# Editing a minibinder against a tetratricopeptide repeat protein

The target was a tetratricopeptide repeat protein from Flavobacteriaceae, possibly a single domain of it: MENLSLYENLFIKADGLIGEGKVSEAKELLEEILEQCPDFGKAHNHLGWIHYNKLSNHEKAIYHYKLAIKFDPNYPATYLNYAYLLVDLNRFKEAKEHIDFTFKTLENIDYCNFYSELGRIYELESDYVVAYTYYQKASKLAFNPQFIENMKINTQRLSNKMSIFDKIKIKFKKKI

The starting binder had 63 residues: MKKKTAVELRREAKKAFDNFADNVKAAYAGSKSEEEVRRELTEAEKQLNVELRPIRKALRALL

The site included a helical patch bearing target Ser5, Glu8, Asn9 and Ile12, a loop from Glu107 to Asp110 followed by Tyr111, and a stretch from Lys137 to Phe143. The binder's second helix made most of the contacts, while its first approached target Phe143 and, through Arg10, hydrogen-bonded to the backbone of target Ser139, Lys140 and Ala142.

All structures and effects here were predicted, and no binding measurements were involved. Each design was made from the running best and compared with it; edited residues always belong to the binder.

## Around target Tyr111 and Phe143

Arg60Asn replaced an arginine that hydrogen-bonded to target Tyr111 and lay against both it and Leu141. Predicted affinity fell sharply, and no reliable binding arrangement emerged. Asparagine was probably too short and polar to cover these side chains.

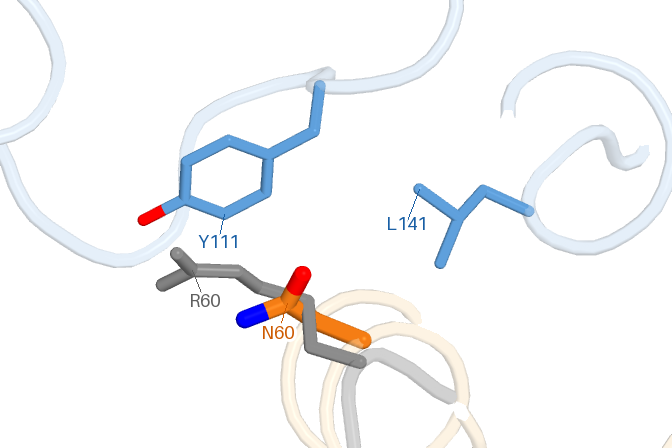
Arg60Asn beside target Tyr111 and Leu141, with the old side chain gray, the new one orange and target residues blue. The close-ups each come from a single predicted structure, whose polar contacts are dashed; the description keeps to bonds found in a majority of the models.

Phe17Glu/Leu52Arg changed two hydrophobic neighbors of target Phe143. The pair was predicted to be harmful. Arg52 still met the ring, but Glu17 only grazed it. Reduced nonpolar cover may have mattered, though neither edit was isolated.

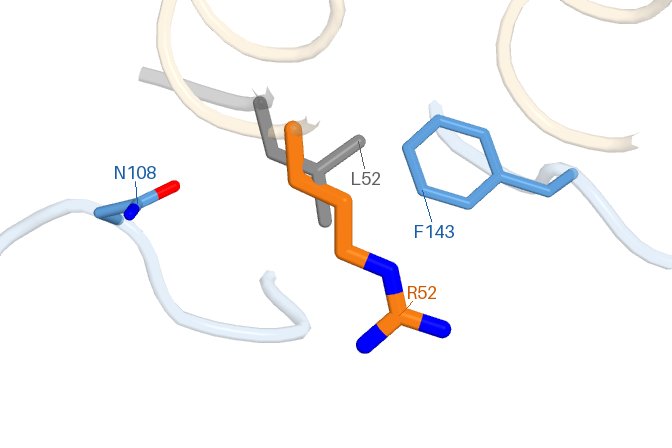
Leu52Arg near target Asn108 and Phe143.

Leu52Ile/Arg53Tyr altered the leucine on target Phe143 and an arginine that rested against target Asn108, hydrogen-bonding to it through the backbone. Predicted binding was weaker. Ile52 kept its contact, while Tyr53 lost that backbone bond and hydrogen-bonded to target Glu107. Positive charge may suit this acidic neighborhood better.

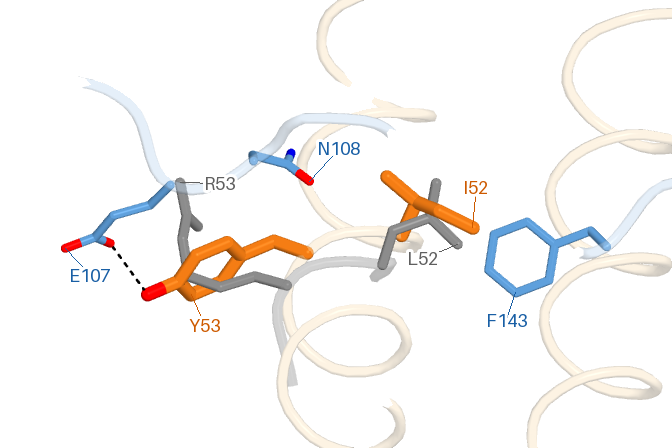
Arg53Tyr and Leu52Ile with target Glu107, Asn108 and Phe143.

In Ala13Thr/Arg56Asn, the original alanine touched target Phe143. The arginine hydrogen-bonded to target Asn108 and the backbone of Asn108 and Ile109, also contacting Tyr111 and Phe143. This was a far poorer predicted binder, lacking a dependable placement. Asparagine probably could not span that network, although threonine might also have crowded the ring.

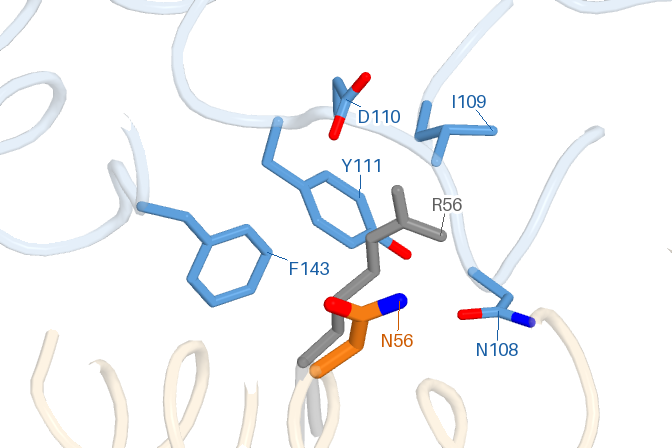
Arg56Asn laid onto the earlier design's pose, with target Asn108, Ile109, Asp110, Tyr111 and Phe143.

Glu35Asn/Arg53Lys/Arg60Met changed a glutamate that brushed target Ser5, the arginine at target Asn108, and the arginine over target Tyr111 and Leu141. Predicted affinity rose, making this the running best. Asn35 hydrogen-bonded to target Asn9, and Lys53 kept the Asn108 contacts while adding a salt bridge to target Glu107. Met60 retained the packing without a hydrogen bond, suggesting that this position needed length and nonpolar surface. No single edit could be credited.

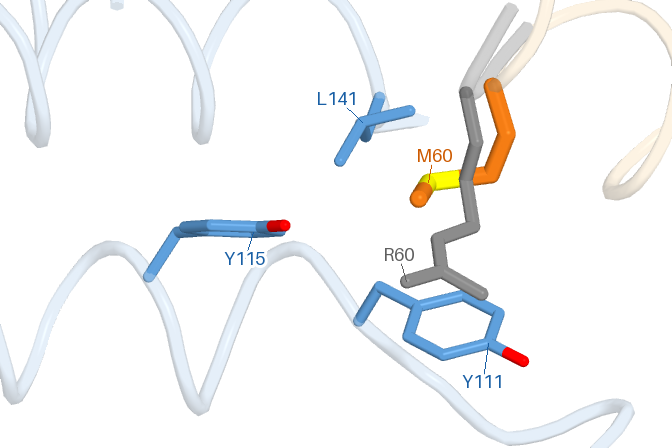
Arg60Met near target Tyr111, Tyr115 and Leu141.

## The target's N-terminal patch and the binder's flanks

Phe17Val/Glu34Ser shortened the phenylalanine on target Phe143 and a glutamate that skimmed target Asn9. The design was a poorer predicted binder. Ser34 remained marginal, Val17 made no lasting contact, and binder Arg56 also left Phe143. Exposing that ring may have contributed.

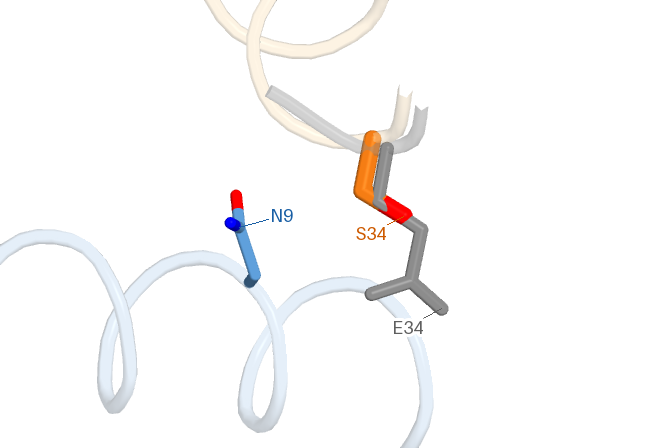
Glu34Ser beside target Asn9.

Phe17Arg/Arg38Ala replaced the same phenylalanine and an arginine that lay across target Ser5 and Ile12, formed a salt bridge with Glu8 and hydrogen-bonded to Asn9. Predicted affinity fell. Arg17 still reached target Phe143, but Ala38 scarcely met its patch, and binder Arg56 lost its packing against target Asp110 and Phe143. The missing polar bonds at position 38 were a likely cause.

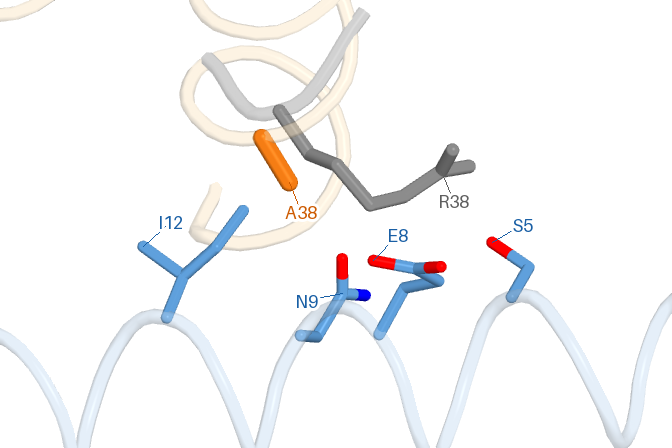
Arg38Ala facing target Ser5, Glu8, Asn9 and Ile12.

Leu59His/Leu63Ser exchanged leucines that covered target Leu141 and Phe143 (position 59) and Lys137, Lys140 and Leu141 (position 63). Predicted binding was much weaker, and the binder's position became uncertain. Polar replacements presumably suited neither the hydrophobic residues nor the lysines' hydrocarbon stems.

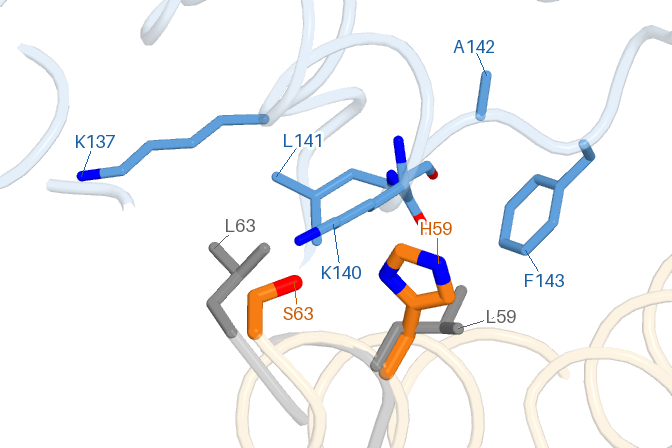
Leu63Ser and Leu59His laid onto the earlier design's pose, with target Lys137, Lys140, Leu141, Ala142 and Phe143.

Asn19Arg changed a first-helix residue with no persistent target contact. It was predicted to be helpful and joined the running best. Arg19 made no lasting contact either, so the interface did not explain the gain; arginine's greater preference for helices was one possibility.

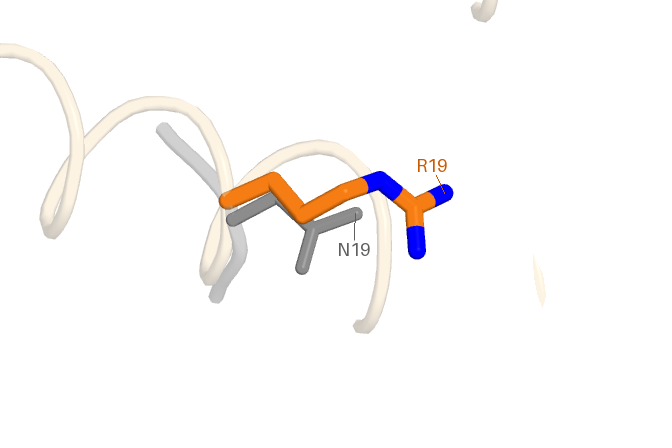
Asn19Arg, with no target residue close enough to draw.

Arg38Ser/Leu52Ile altered the arginine bonded to target Glu8 and Asn9 and the leucine on target Phe143. Predicted affinity dropped steeply. Ile52 held its contact, but Ser38 hardly reached Asn9 or Ile12, and binder Glu34 lost the packing it had by then made against Asn9. Shortening residue 38 probably loosened this end of the interface.

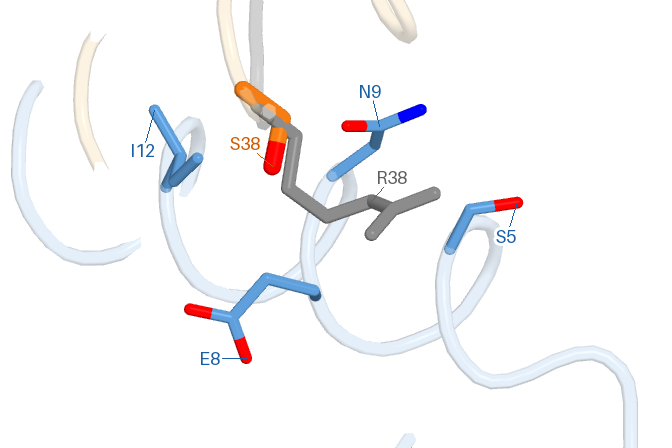
Arg38Ser facing target Ser5, Glu8, Asn9 and Ile12.

## The target's 107–110 loop and Leu141–Phe143 surface

Arg56Tyr/Leu63Glu replaced the loop-binding arginine, now also salt-bridged to target Asp110, and the leucine against target Lys137, Lys140 and Leu141. The combination was predicted to be very harmful, yielding no credible complex. Tyrosine lacks arginine's charge and multiple hydrogen-bond donors, and glutamate may have been a poor substitute for leucine despite the nearby lysines.

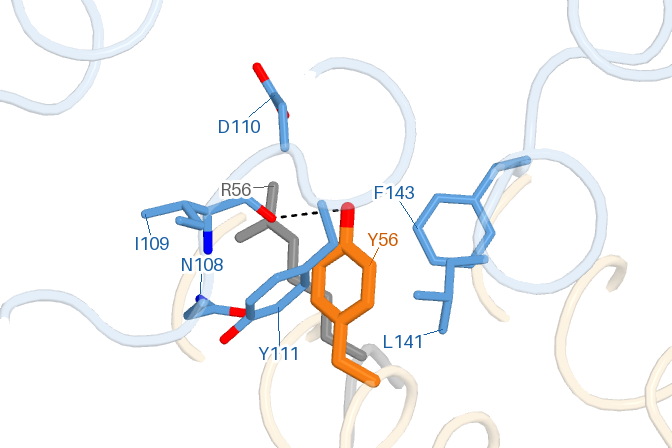
Arg56Tyr among target Asn108, Ile109, Asp110, Tyr111, Leu141 and Phe143.

Phe17Met/Glu34Lys/Arg56Gly changed the residues contacting target Phe143, Asn9 and the loop, respectively. Predicted binding was far weaker, with no trustworthy arrangement. Glycine was the likeliest cause, since it removes the side chain and tends to destabilize helices, but the other edits could have contributed.

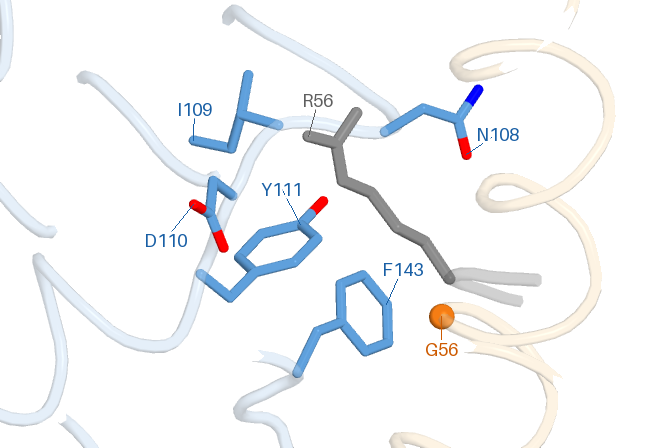
Arg56Gly beside target Asn108, Ile109, Asp110, Tyr111 and Phe143.

Ala13Asn/Asn35His/Leu41Ile altered the alanine on target Phe143, the asparagine bonded to target Asn9 and a leucine against target Ile12. The result was a much poorer predicted binder that could not be placed reliably. As with threonine, a larger, polar residue 13 may have fitted badly, though the edits could not be separated.

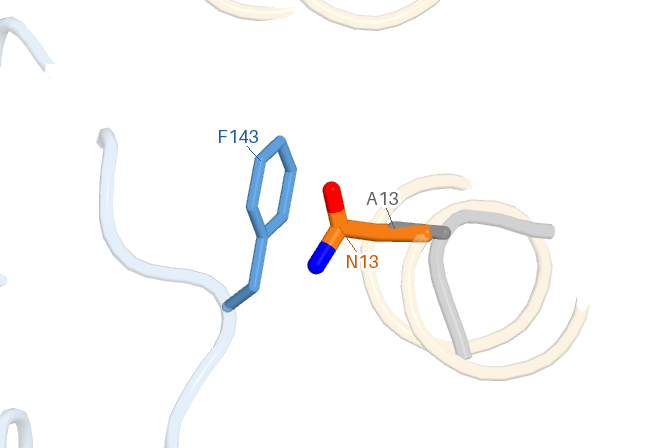
Ala13Asn laid onto the earlier design's pose, next to target Phe143.

Lys53Arg/Leu59His changed the lysine contacting target Glu107 and Asn108 and the leucine over target Leu141 and Phe143. Predicted affinity fell greatly, again without a settled position. Because the starting design had accommodated Arg53, histidine on the hydrophobic patch was the stronger suspect.

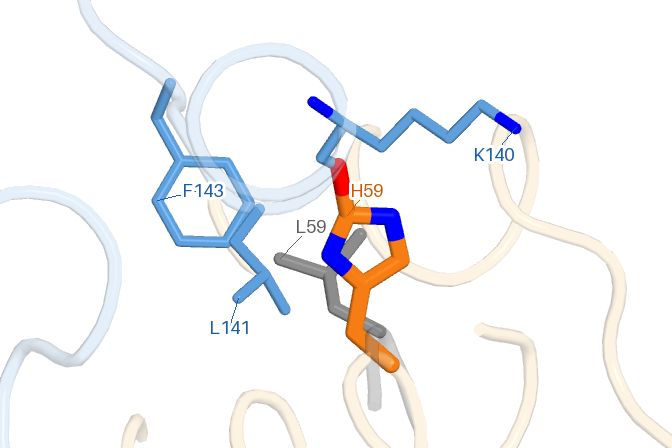
Leu59His near target Lys140, Leu141 and Phe143.

## The rim of the interface

Phe17Glu/Val37Arg replaced the phenylalanine on target Phe143 and a valine with no regular target contact. Predicted binding was stronger, and both edits entered the running best. Glu17 only grazed Phe143, Arg37 made no lasting contact, and binder Arg56 lost its packing on the ring. The contacts did not explain the gain, but Phe17 was evidently dispensable here, so lost cover alone was an insufficient account of the earlier losses.

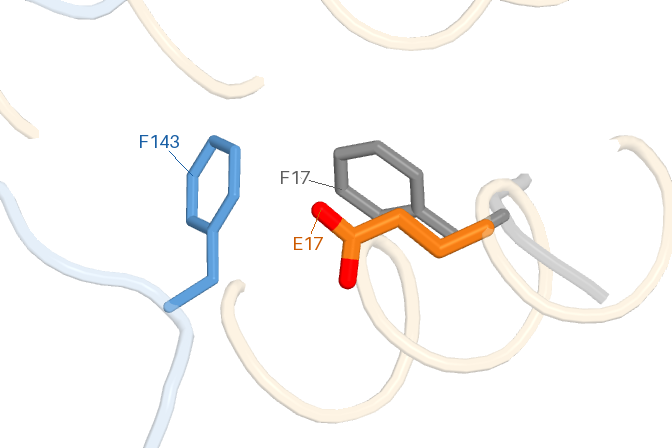
Phe17Glu beside target Phe143.

Glu34Asp/Arg38Gln/Leu63Phe changed the glutamate against target Asn9, the arginine bonded to target Glu8 and Asn9, and the terminal leucine on target Lys137, Lys140 and Leu141. Together they were predicted to be severely harmful. Asp34 barely reached Asn9, Phe63 lost Lys137, and Gln38 touched Glu8 and Asn9 without bonding to either. Length without charge seemed insufficient at position 38, although the other losses may have counted too.

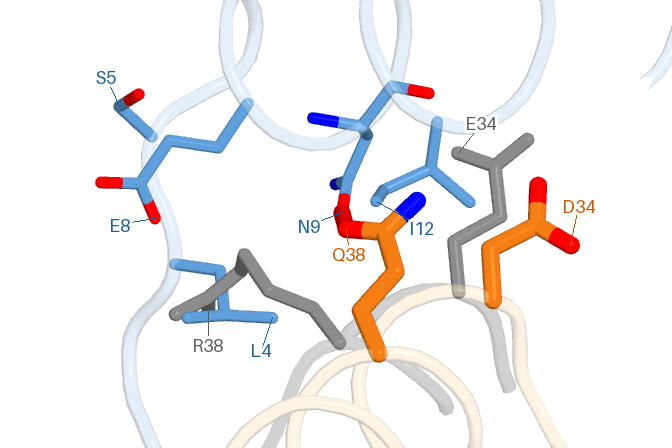
Arg38Gln and Glu34Asp with target Leu4, Ser5, Glu8, Asn9 and Ile12.

Leu52Arg/Leu62Lys replaced one leucine on target Phe143 and another with no sustained target contact. This was a better predicted binder and became the running best. Arg52 lay against Phe143, binder Arg56 regained the ring, and Lys62 stayed clear of the target. Arginine can pair favorably with aromatic rings, but Glu17 and Arg52 had appeared together in a poorer design, so Lys62 or the intervening edits probably mattered.

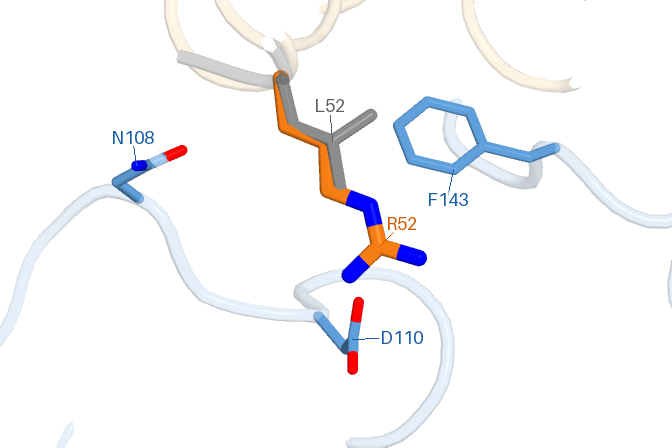
Leu52Arg near target Asn108, Asp110 and Phe143.

## What the predictions favored

That last design was the best overall, a far better predicted binder than the start, with a confidently modelled interface. It carried Phe17Glu/Asn19Arg/Glu35Asn/Val37Arg/Leu52Arg/Arg53Lys/Arg60Met/Leu62Lys.

Its sequence was: MKKKTAVELRREAKKAEDRFADNVKAAYAGSKSENERRRELTEAEKQLNVERKPIRKALMAKL

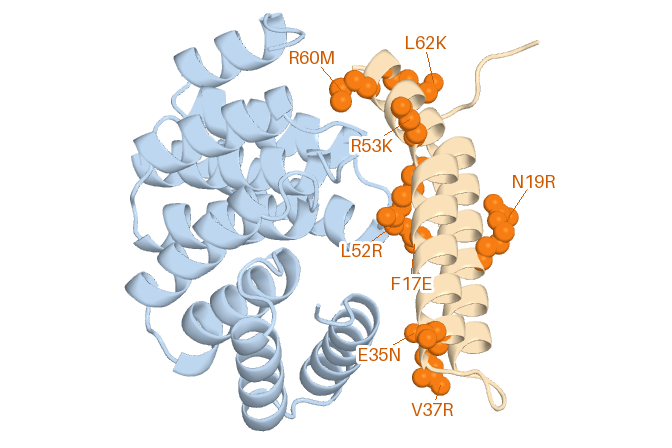
The final complex, with the target pale blue, the binder pale orange and side chains differing from the start as orange spheres.

The predictions favored binder Arg38 at target Glu8 and Asn9, and Arg56 at the target's Asn108–Asp110 loop. Every design replacing either fared worse, though always with other edits present. Lys53 supplied a positive partner for target Glu107, and Asn35 a hydrogen bond to target Asn9. Binder Arg10 gripped the target backbone near Phe143 but was never varied.

Around target Tyr111, Leu141 and Phe143, the predictions favored a small Ala13, leucines at 59 and 63, and a long side chain such as methionine at 60, with the unedited Ile55 adding cover. Positions 17 and 52 could accept charge, and better designs also carried basic residues away from the contacts, at 19, 37 and 62. The predictions argued against shortening or neutralizing the anchoring arginines, and against putting compact polar side chains on the target's hydrophobic surface.